The target is the plasmid stabilization system protein ParE from Sphingobacteriaceae.

Target sequence: MSLPILWTDEAKETFDNTLIQIEHKWGTSSAAKFVSQANRTLNTITLQPYLFKASYTSNVRQAFITKQTSMFYEVHSTYIAVLFFWDNRQEPIL

Starting binder: QKNGKDGGEIPVLVFPLERKDGTLWKLFILLKPDVSEKEALKLHKKMSKVLKKAVKDFDKLNIKDDKAFVRFLIKALQKAFPGIIIRYQAQKLN

Backbone model:
């Protein structure tokens, strides 16, 4: 039995921003590939929610979409929450 | 992690926070990848103390601006733990 995937507002915003950045810097083909890779990752966690390790101090898990981009998510009893995307090519905020 | 080829596992600390008015938040703090699991646990305890004080201090100001609240918390963490945080994300729950 698979759990439904729910996207937070932050996940939607960070996904869109990541996609826009990829398309701007590397073109439409790279953006389409990123979407395909994200979809495969979402399908994977639906089938294997615990495949990616949780942080030691939290239940947040980091799924690697590409070498440069991660999707952070939590597994709840009745759903999987996609929390946000992070691209390691971005400058540190701080 | 400025020009991170391969953003390995990123330690993520999660802080549930409650404002005086009952507003609930989750603050996600992404740490440098070279922070060990033991160091992350120590940081979680120390940051929890800083954040609890910062929430109380901000509540005394009676400011309703959510962005100001998050900036106040992040500034407190940056002052107490310079150079260790690479990204943050805040989620308002209610």
């Amino acid at each position: 039995m698979s759990l439904p995937i729910l996207w937070t507002d932050e996940a939607k915003e960070t996904f869109d921003n990541t996609l826009i950045q990829i398309e701007h810097k590397w073109g439409t083909s790279s953006a389409a590939k990123f979407v395909s890779q994200a979809n495969r990752t979402l399908n994977t966690i639906t089938l294997q929610p615990y495949l990616f390790k949780a942080s030691y101090t939290s239940n947040v898990r980091q799924a690697f979409i590409t070498k440069q981009t991660s999707m952070f998510y939590e597994v709840h009893s009745t759903y999987i929450a996609v929390l946000f995307f992070w691209d390691n090519r971005q400058e540190p905020i701080l | 992690q400025k020009n991170g080829k391969d953003g390995g596992e990123i330690p993520v600390l999660v802080f549930p926070l409650e404002r005086k008015d009952g507003t609930l938040w989750k603050l996600f703090i992404l740490l440098k990848p070279d922070v060990s699991e033991k160091e992350a646990l120590k940081l979680h305890k120390k940051m929890s103390k800083v954040l609890k004080k910062a929430v109380k201090d901000f509540d005394k100001l009676n400011i309703k601006d959510d962005k100001a609240f998050v900036r106040f918390l992040i500034k407190a963490l940056q002052k107490a733990f310079p150079g260790i945080i690479i990204r943050y994300q805040a989620q308002k729950l209610n």

All structures and binding outcomes described here are computed predictions, not laboratory measurements.

## Design 1: positions 10 and 26

I10→K/K26→R ranks better than the starting binder and becomes the template. Loop residue 10 keeps its backbone hydrogen bond to target Q62, but its side chain trades target Q62 and W86 for P92. On the second strand, arginine preserves lysine's salt bridge to target E74.

The binder also repositions, bringing its L31, K32 and I84 against the target's tail at I93 and L94, while its E9 loses a salt bridge to target K53. The new tail contacts may explain the gain, though neither substitution can be credited alone.

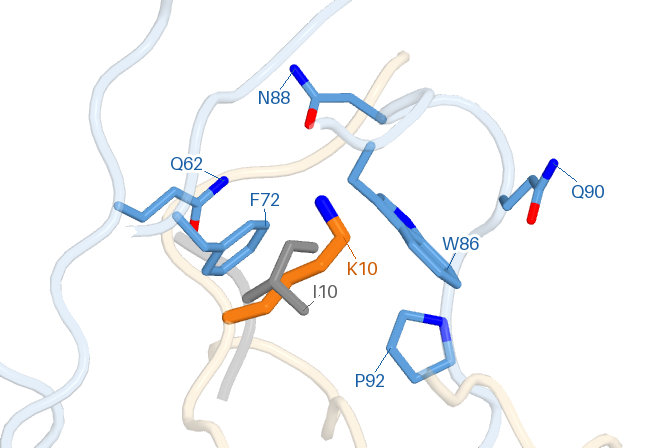
I10→K near target Q62, W86 and P92, with the old side chain in gray, the new one in orange and target residues in blue. Throughout, dashed lines are the polar contacts of just the one model drawn; the text goes by what most predictions agree on, which may be fewer bonds.

## Design 2: position 9

With E9→Q the design ranks better and takes over as the template. This loop residue moves from target F64 to Q62, and binder S36 gains a backbone hydrogen bond to target Y56, although binder L31 slips off the tail. With the K53 salt bridge already gone, a neutral amide may suit this spot better than an unpaired charge.

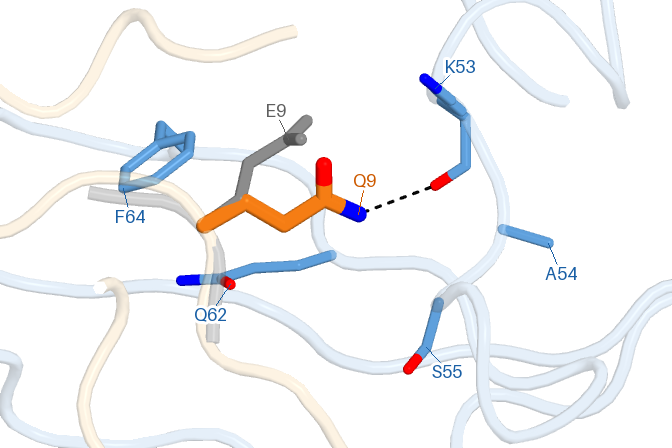
E9→Q with target K53, Q62 and F64.

## Design 3: positions 31, 32 and 89

L31→E/K32→S/Q89→M ranks far worse. Binder K32 lies along target P92, I93 and L94, a contact the short serine cannot sustain, while position 31 stays peripheral. On the third strand, methionine keeps target F84 but gives up E10. The binder shifts and loses backbone hydrogen bonds to target T57, S58 and Q62, so the damage extends well beyond the substituted sites.

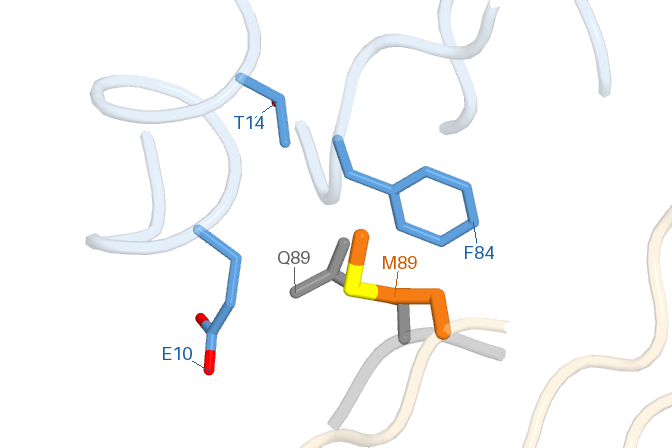
Q89→M with target E10, T14 and F84.

## Design 4: position 40

A40→V ranks worse than the template. Either side chain rests against target Y56 from the binder's first helix, but with valine, binder P11 loses contact with that tyrosine, and binder V35 and S36 lose their backbone hydrogen bonds to it. The extra bulk may nudge Y56 away from these partners.

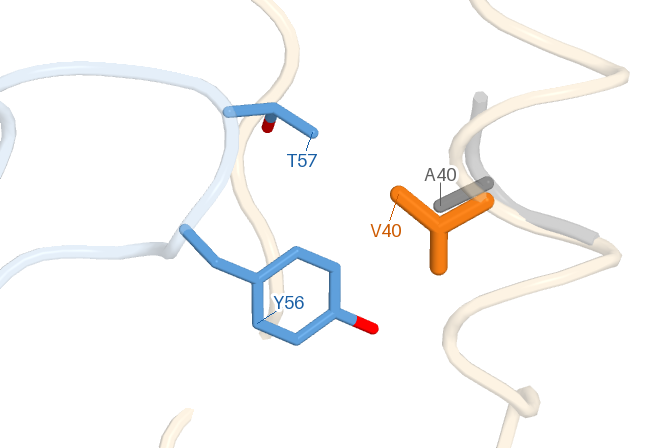
A40→V beside target Y56 and T57.

## Design 5: position 84

The design carrying I84→S ranks far worse. In the template, this loop isoleucine gives target I93 and L94 a hydrophobic surface to lie against, whereas serine makes no lasting contact. The binder settles differently, and its L30 leaves target F72 and F84. Losing a hold on the tail appears to unsettle the central interface too.

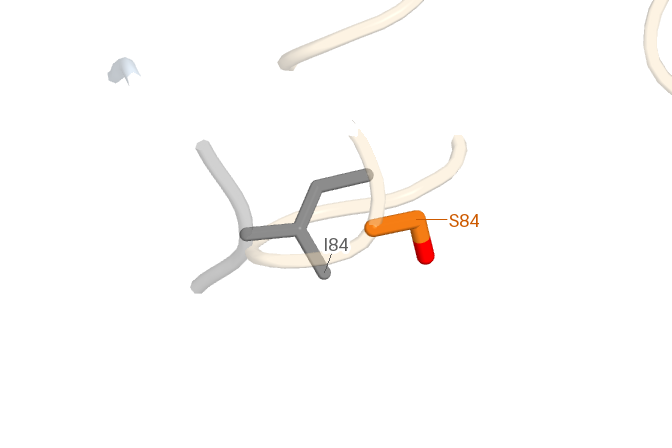
I84→S, with the old binder overlaid on the new pose and no target residue near enough to be drawn.

## Design 6: position 91

Q91→N ranks worse. This third-strand residue stays against target E10, and the shorter asparagine even adds a hydrogen bond to it. The contacts do not explain the decline, a reminder that an extra hydrogen bond does not guarantee stronger predicted binding.

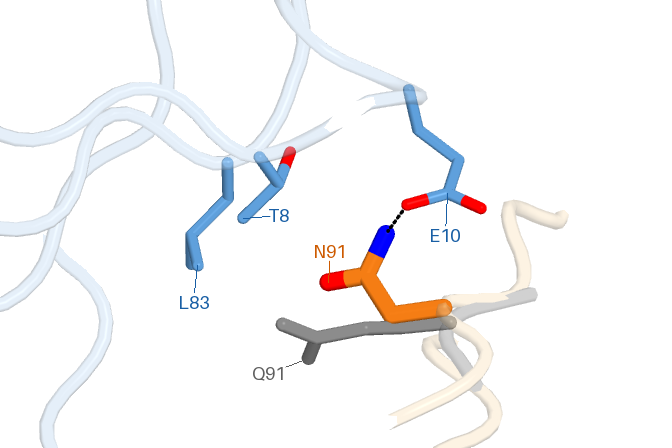
Q91→N with target T8, E10 and L83.

## Design 7: position 28

After F28→T the design ranks far worse, and no reliable binding arrangement is predicted. From the second strand, binder F28 covers a hydrophobic patch formed by target V60, L83 and F84. Threonine is much smaller and partly polar, so it probably leaves that patch unfilled.

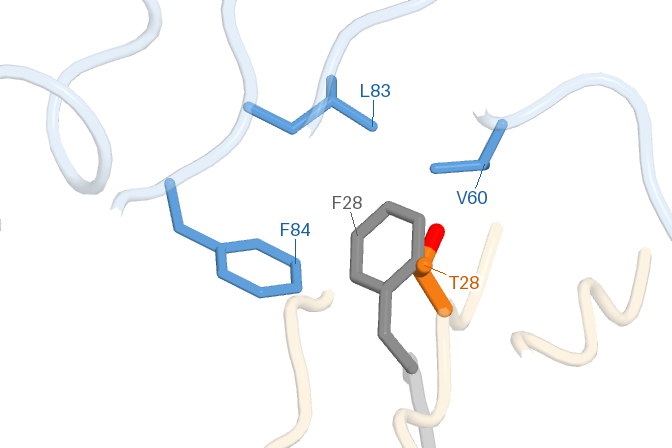
F28→T with target V60, L83 and F84.

## Design 8: position 10

K10→Q ranks far worse. Glutamine keeps the backbone hydrogen bond to target Q62 and adds side-chain bonding to it. However, the binder moves, its L30 loses target F84, and its V35 and S36 no longer bond to target Y56. Lysine may help indirectly, by favoring a placement that preserves those more distant contacts.

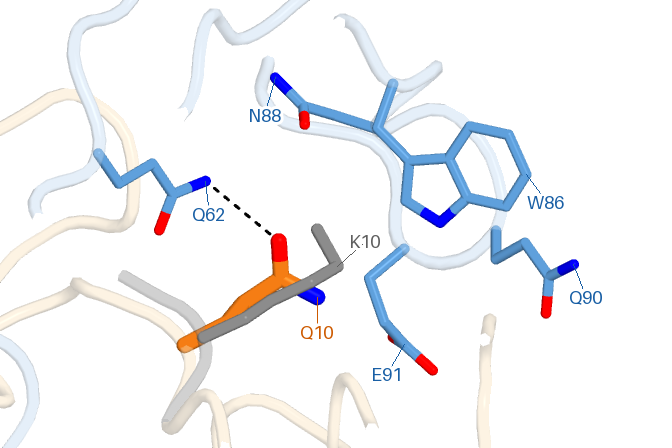
K10→Q with target Q62, W86 and N88.

## Design 9: positions 28 and 89

F28→M/Q89→L ranks far worse, leaving the binder's placement uncertain. Methionine is hydrophobic but lacks the flat ring that meets target V60, L83 and F84. Leucine removes a polar amide from beside target E10 and F84. Either could be responsible, though design 7 has already shown that position 28 is sensitive.

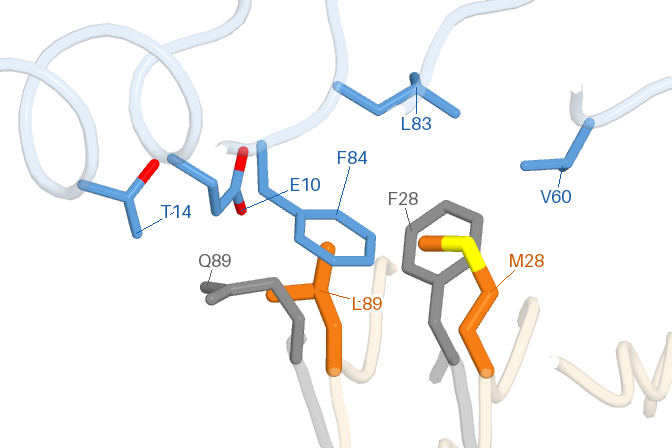
F28→M/Q89→L with target E10, V60, L83 and F84.

## Design 10: positions 26 and 36

The pair R26→F/S36→T ranks far worse and yields no dependable model of the complex. Phenylalanine cannot replace arginine's salt bridge to target E74, and threonine adds a branch where the binder's loop backbone bonds to target Y56. The lost charge pair is a plausible cause, but it is not tested separately.

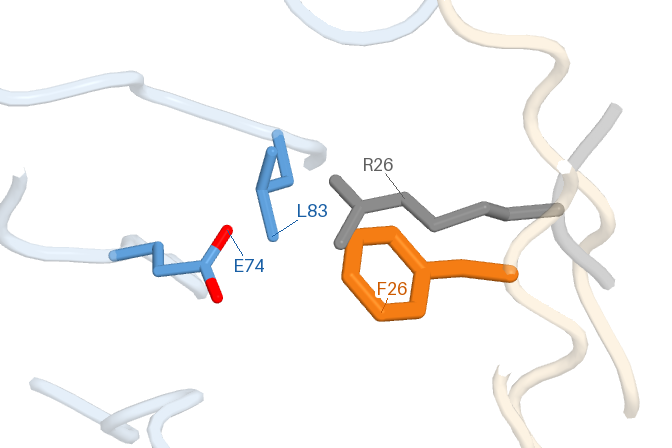
R26→F with target E74 and L83.

## Design 11: positions 4 and 7

G4→I/G7→R ranks far worse. In the binder's opening loop, G4 only grazes target F64 and G7 has no stable partner, and neither replacement finds one. Yet the binder moves, its K10 losing target Q62 and its L30 losing target F72 and F84. Local contacts do not account for this, though the loop may need glycine's flexibility.

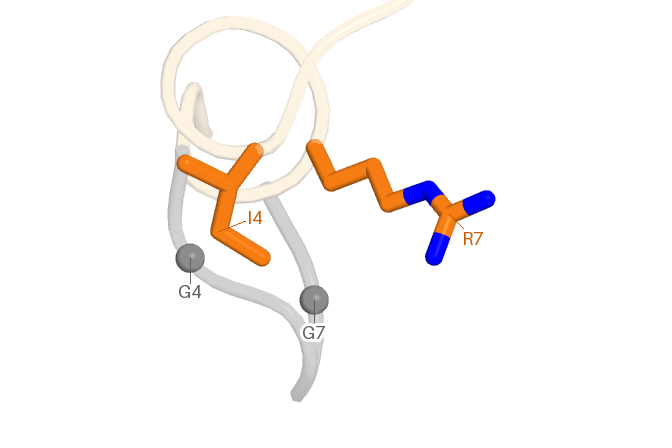
G4→I/G7→R, with the old binder superimposed on the new pose and no target residue within drawing range.

## Design 12: positions 14, 28 and 37

With V14→N/F28→Y/E37→D the design ranks far worse, and the prediction cannot place it with confidence. Asparagine replaces a strand-friendly valine against target S58, and aspartate shortens the helix side chain touching target Y56. Tyrosine keeps the ring at position 28 but brings a hydroxyl to the hydrophobic V60, L83 and F84 patch of the target. Any of these could contribute.

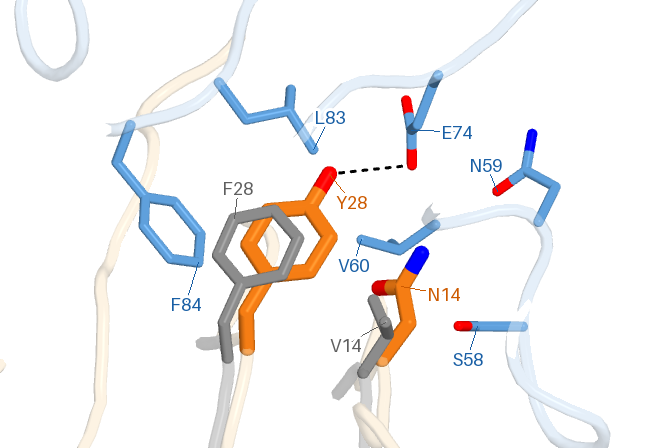
V14→N/F28→Y with target S58, V60, L83 and F84.

## Design 13: positions 28 and 36

F28→V/S36→L also ranks far worse, with no trustworthy bound structure. Valine has less reach than phenylalanine across target V60, L83 and F84, and leucine adds bulk to the loop beside target Y56. Every replacement of binder F28 so far shares this outcome, suggesting a need for a large, fully nonpolar ring, although only threonine is tested alone.

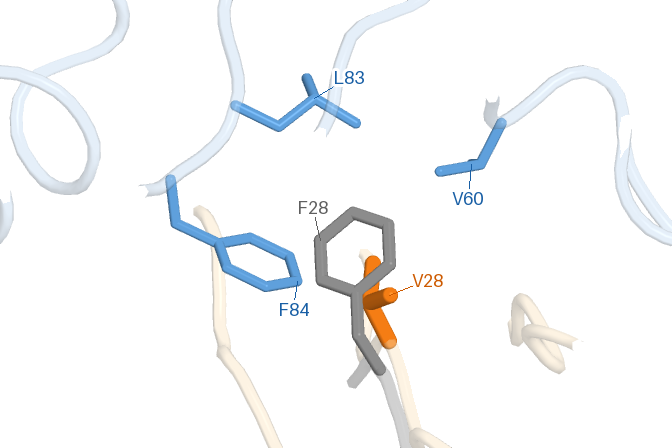
F28→V against target V60, L83 and F84.

## Design 14: positions 40, 84 and 85

A40→V/I84→S/I85→N ranks better and becomes the template. At loop position 85, isoleucine simply touches target I93, whereas asparagine hydrogen-bonds to the backbone of target E91 and I93 and lies against P92 and I93. Binder S84 retains contact with target L94, and V40 stays on target Y56, though binder V12 and L13 lose their links to target T57.

A40→V and I84→S each rank worse alone, which points to N85 as the helpful ingredient. Its amide may secure the tail's exposed backbone and make I84 less necessary. It is never introduced by itself, however, so the benefit could depend on the combination.

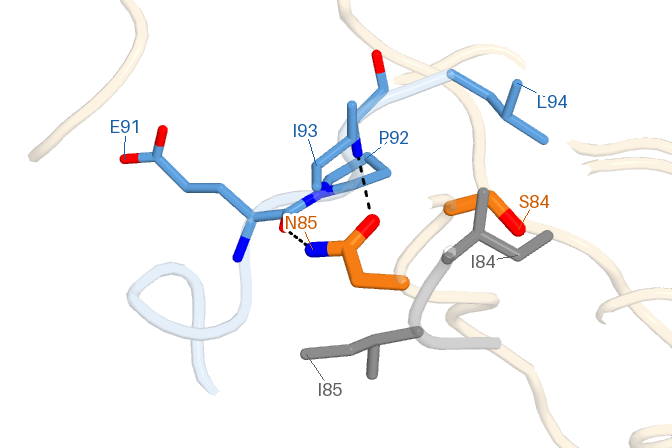
I84→S/I85→N along target E91, P92, I93 and L94.

## Design 15: positions 85 and 87

Against the new template, N85→I/R87→I ranks far worse. Isoleucine 85 touches target I93 but cannot form asparagine's hydrogen bonds. On the third strand, isoleucine 87 keeps target W86 and P92 but loses arginine's contact with Q90 and its bond to the E91 backbone. The binder's contacts with target T57 return without rescuing the design, suggesting that polar bonds to the tail matter more.

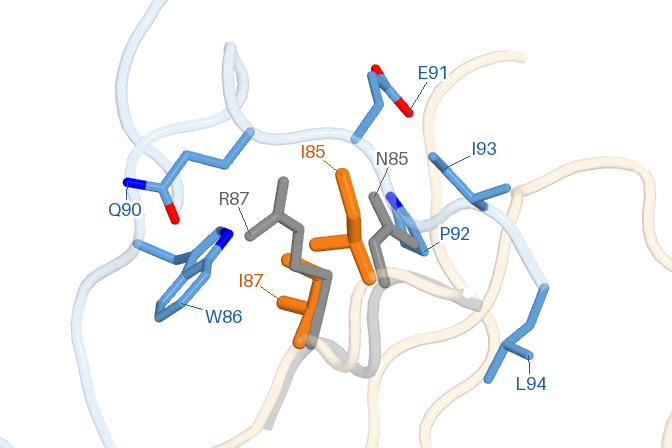
N85→I/R87→I with target W86, Q90, E91, P92 and I93.

## Design 16: position 5

K5→Y ranks about the same, so the template stays. Lysine in the opening loop only brushes the target, while tyrosine settles against target K67, Q68 and R89 and forms a backbone hydrogen bond to N88. These contacts bring no clear predicted gain, perhaps because pinning down a flexible loop has its own cost.

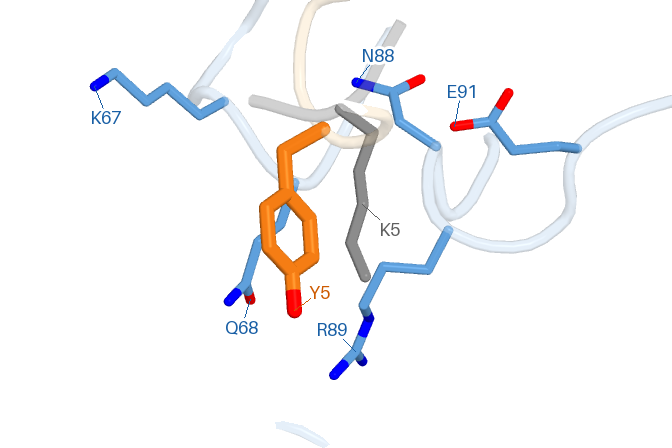
K5→Y with target K67, Q68, N88 and R89.

## Design 17: positions 88 and 91

Y88→F/Q91→R ranks far worse and lacks a convincing predicted complex. Binder Y88 makes only glancing contact with target W86, so its hydroxyl has no evident interface role. Arginine at 91 might be expected to pair with target E10, but this design gives no support for that. The template's contacts do not reveal which substitution causes the drop.

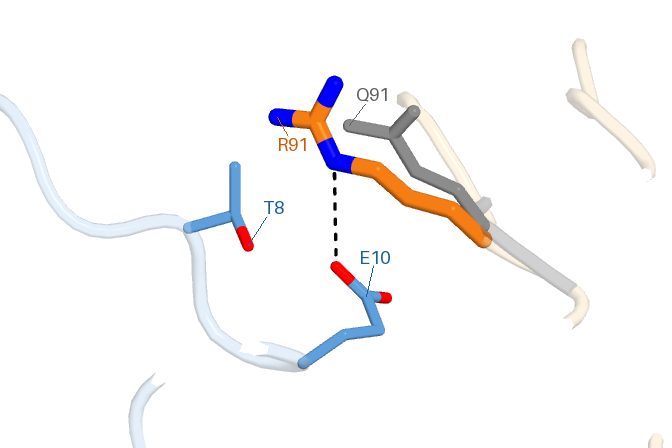
Q91→R near target T8 and E10.

## Design 18: positions 5 and 31

The design with K5→E/L31→I ranks far worse. Glutamate remains at the fringe, near target F64 and K67, while isoleucine makes firmer contact with target L94 than leucine does. The binder even regains contacts with target Y56 and T57, so the contact changes offer no clear explanation.

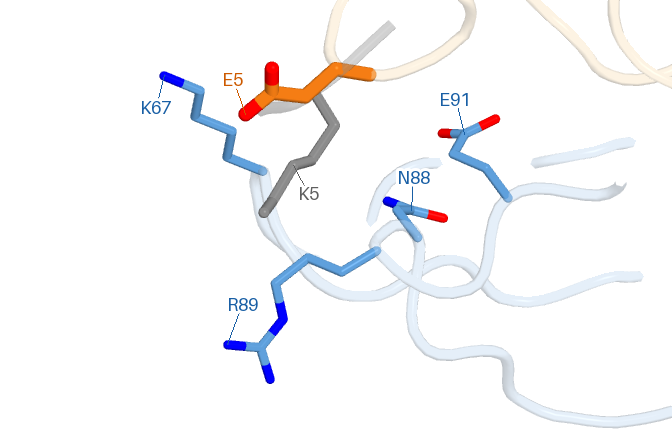
K5→E with target K67, N88, R89 and E91.

## Design 19: positions 2 and 85

K2→R/N85→F ranks far worse. Neither residue at position 2 holds on to the target. Phenylalanine 85 makes a backbone-to-backbone hydrogen bond with target I93, but asparagine's side-chain bonds are gone. Binder K32 also loses its backbone bond to target L94, and binder S84 leaves that residue. Despite new nonpolar contacts with the tail, the result echoes design 15, where N85 likewise gives way to a hydrophobic residue.

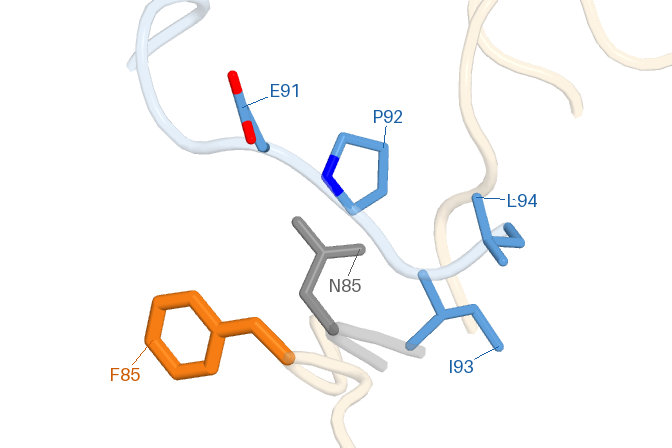
N85→F along target E91, P92, I93 and L94.

## What the predictions favor

Design 14 is the overall best. It carries E9→Q/I10→K/K26→R/A40→V/I84→S/I85→N, ranks far better than the starting binder and has a confidently predicted interface.

Final binder: QKNGKDGGQKPVLVFPLERKDGTLWRLFILLKPDVSEKEVLKLHKKMSKVLKKAVKDFDKLNIKDDKAFVRFLIKALQKAFPGSNIRYQAQKLN

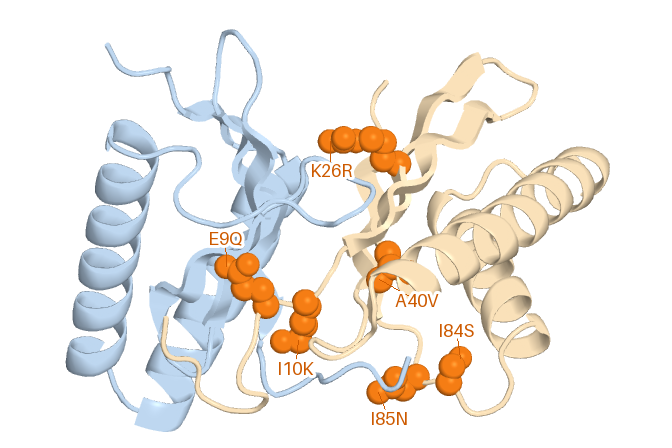
The whole final complex, with the target in pale blue, the binder in pale orange and side chains that differ from the start as orange spheres.

The predictions favor a hydrophobic center, with binder F28 covering target V60, L83 and F84, binder L30 against target F72, F84 and W86, and binder V12 against target V60 and F72. Around it, the favored design has backbone hydrogen bonds from V12 to target S55 and S58, and from K10 to target Q62. It also pairs a positive side chain at 26 with target E74 and has glutamines at 9 and 91, beside target Q62 and E10 respectively.

At the target's tail, from E91 to L94, the models prefer side chains that can hydrogen-bond to the backbone, as binder N85 and R87 do, with the long K32 lying alongside. Serine at 84 and valine at 40 are favored only in combination with N85.

The predictions argue against replacing F28, exchanging K10 for glutamine or shortening Q91. With less certainty, since these substitutions come in groups, they also disfavor removing the charge at 26, making 85 and 87 hydrophobic, and filling in the glycines at 4 and 7. Added contacts are not enough in themselves, particularly when they come at the expense of the hydrophobic center or the bonds to the tail.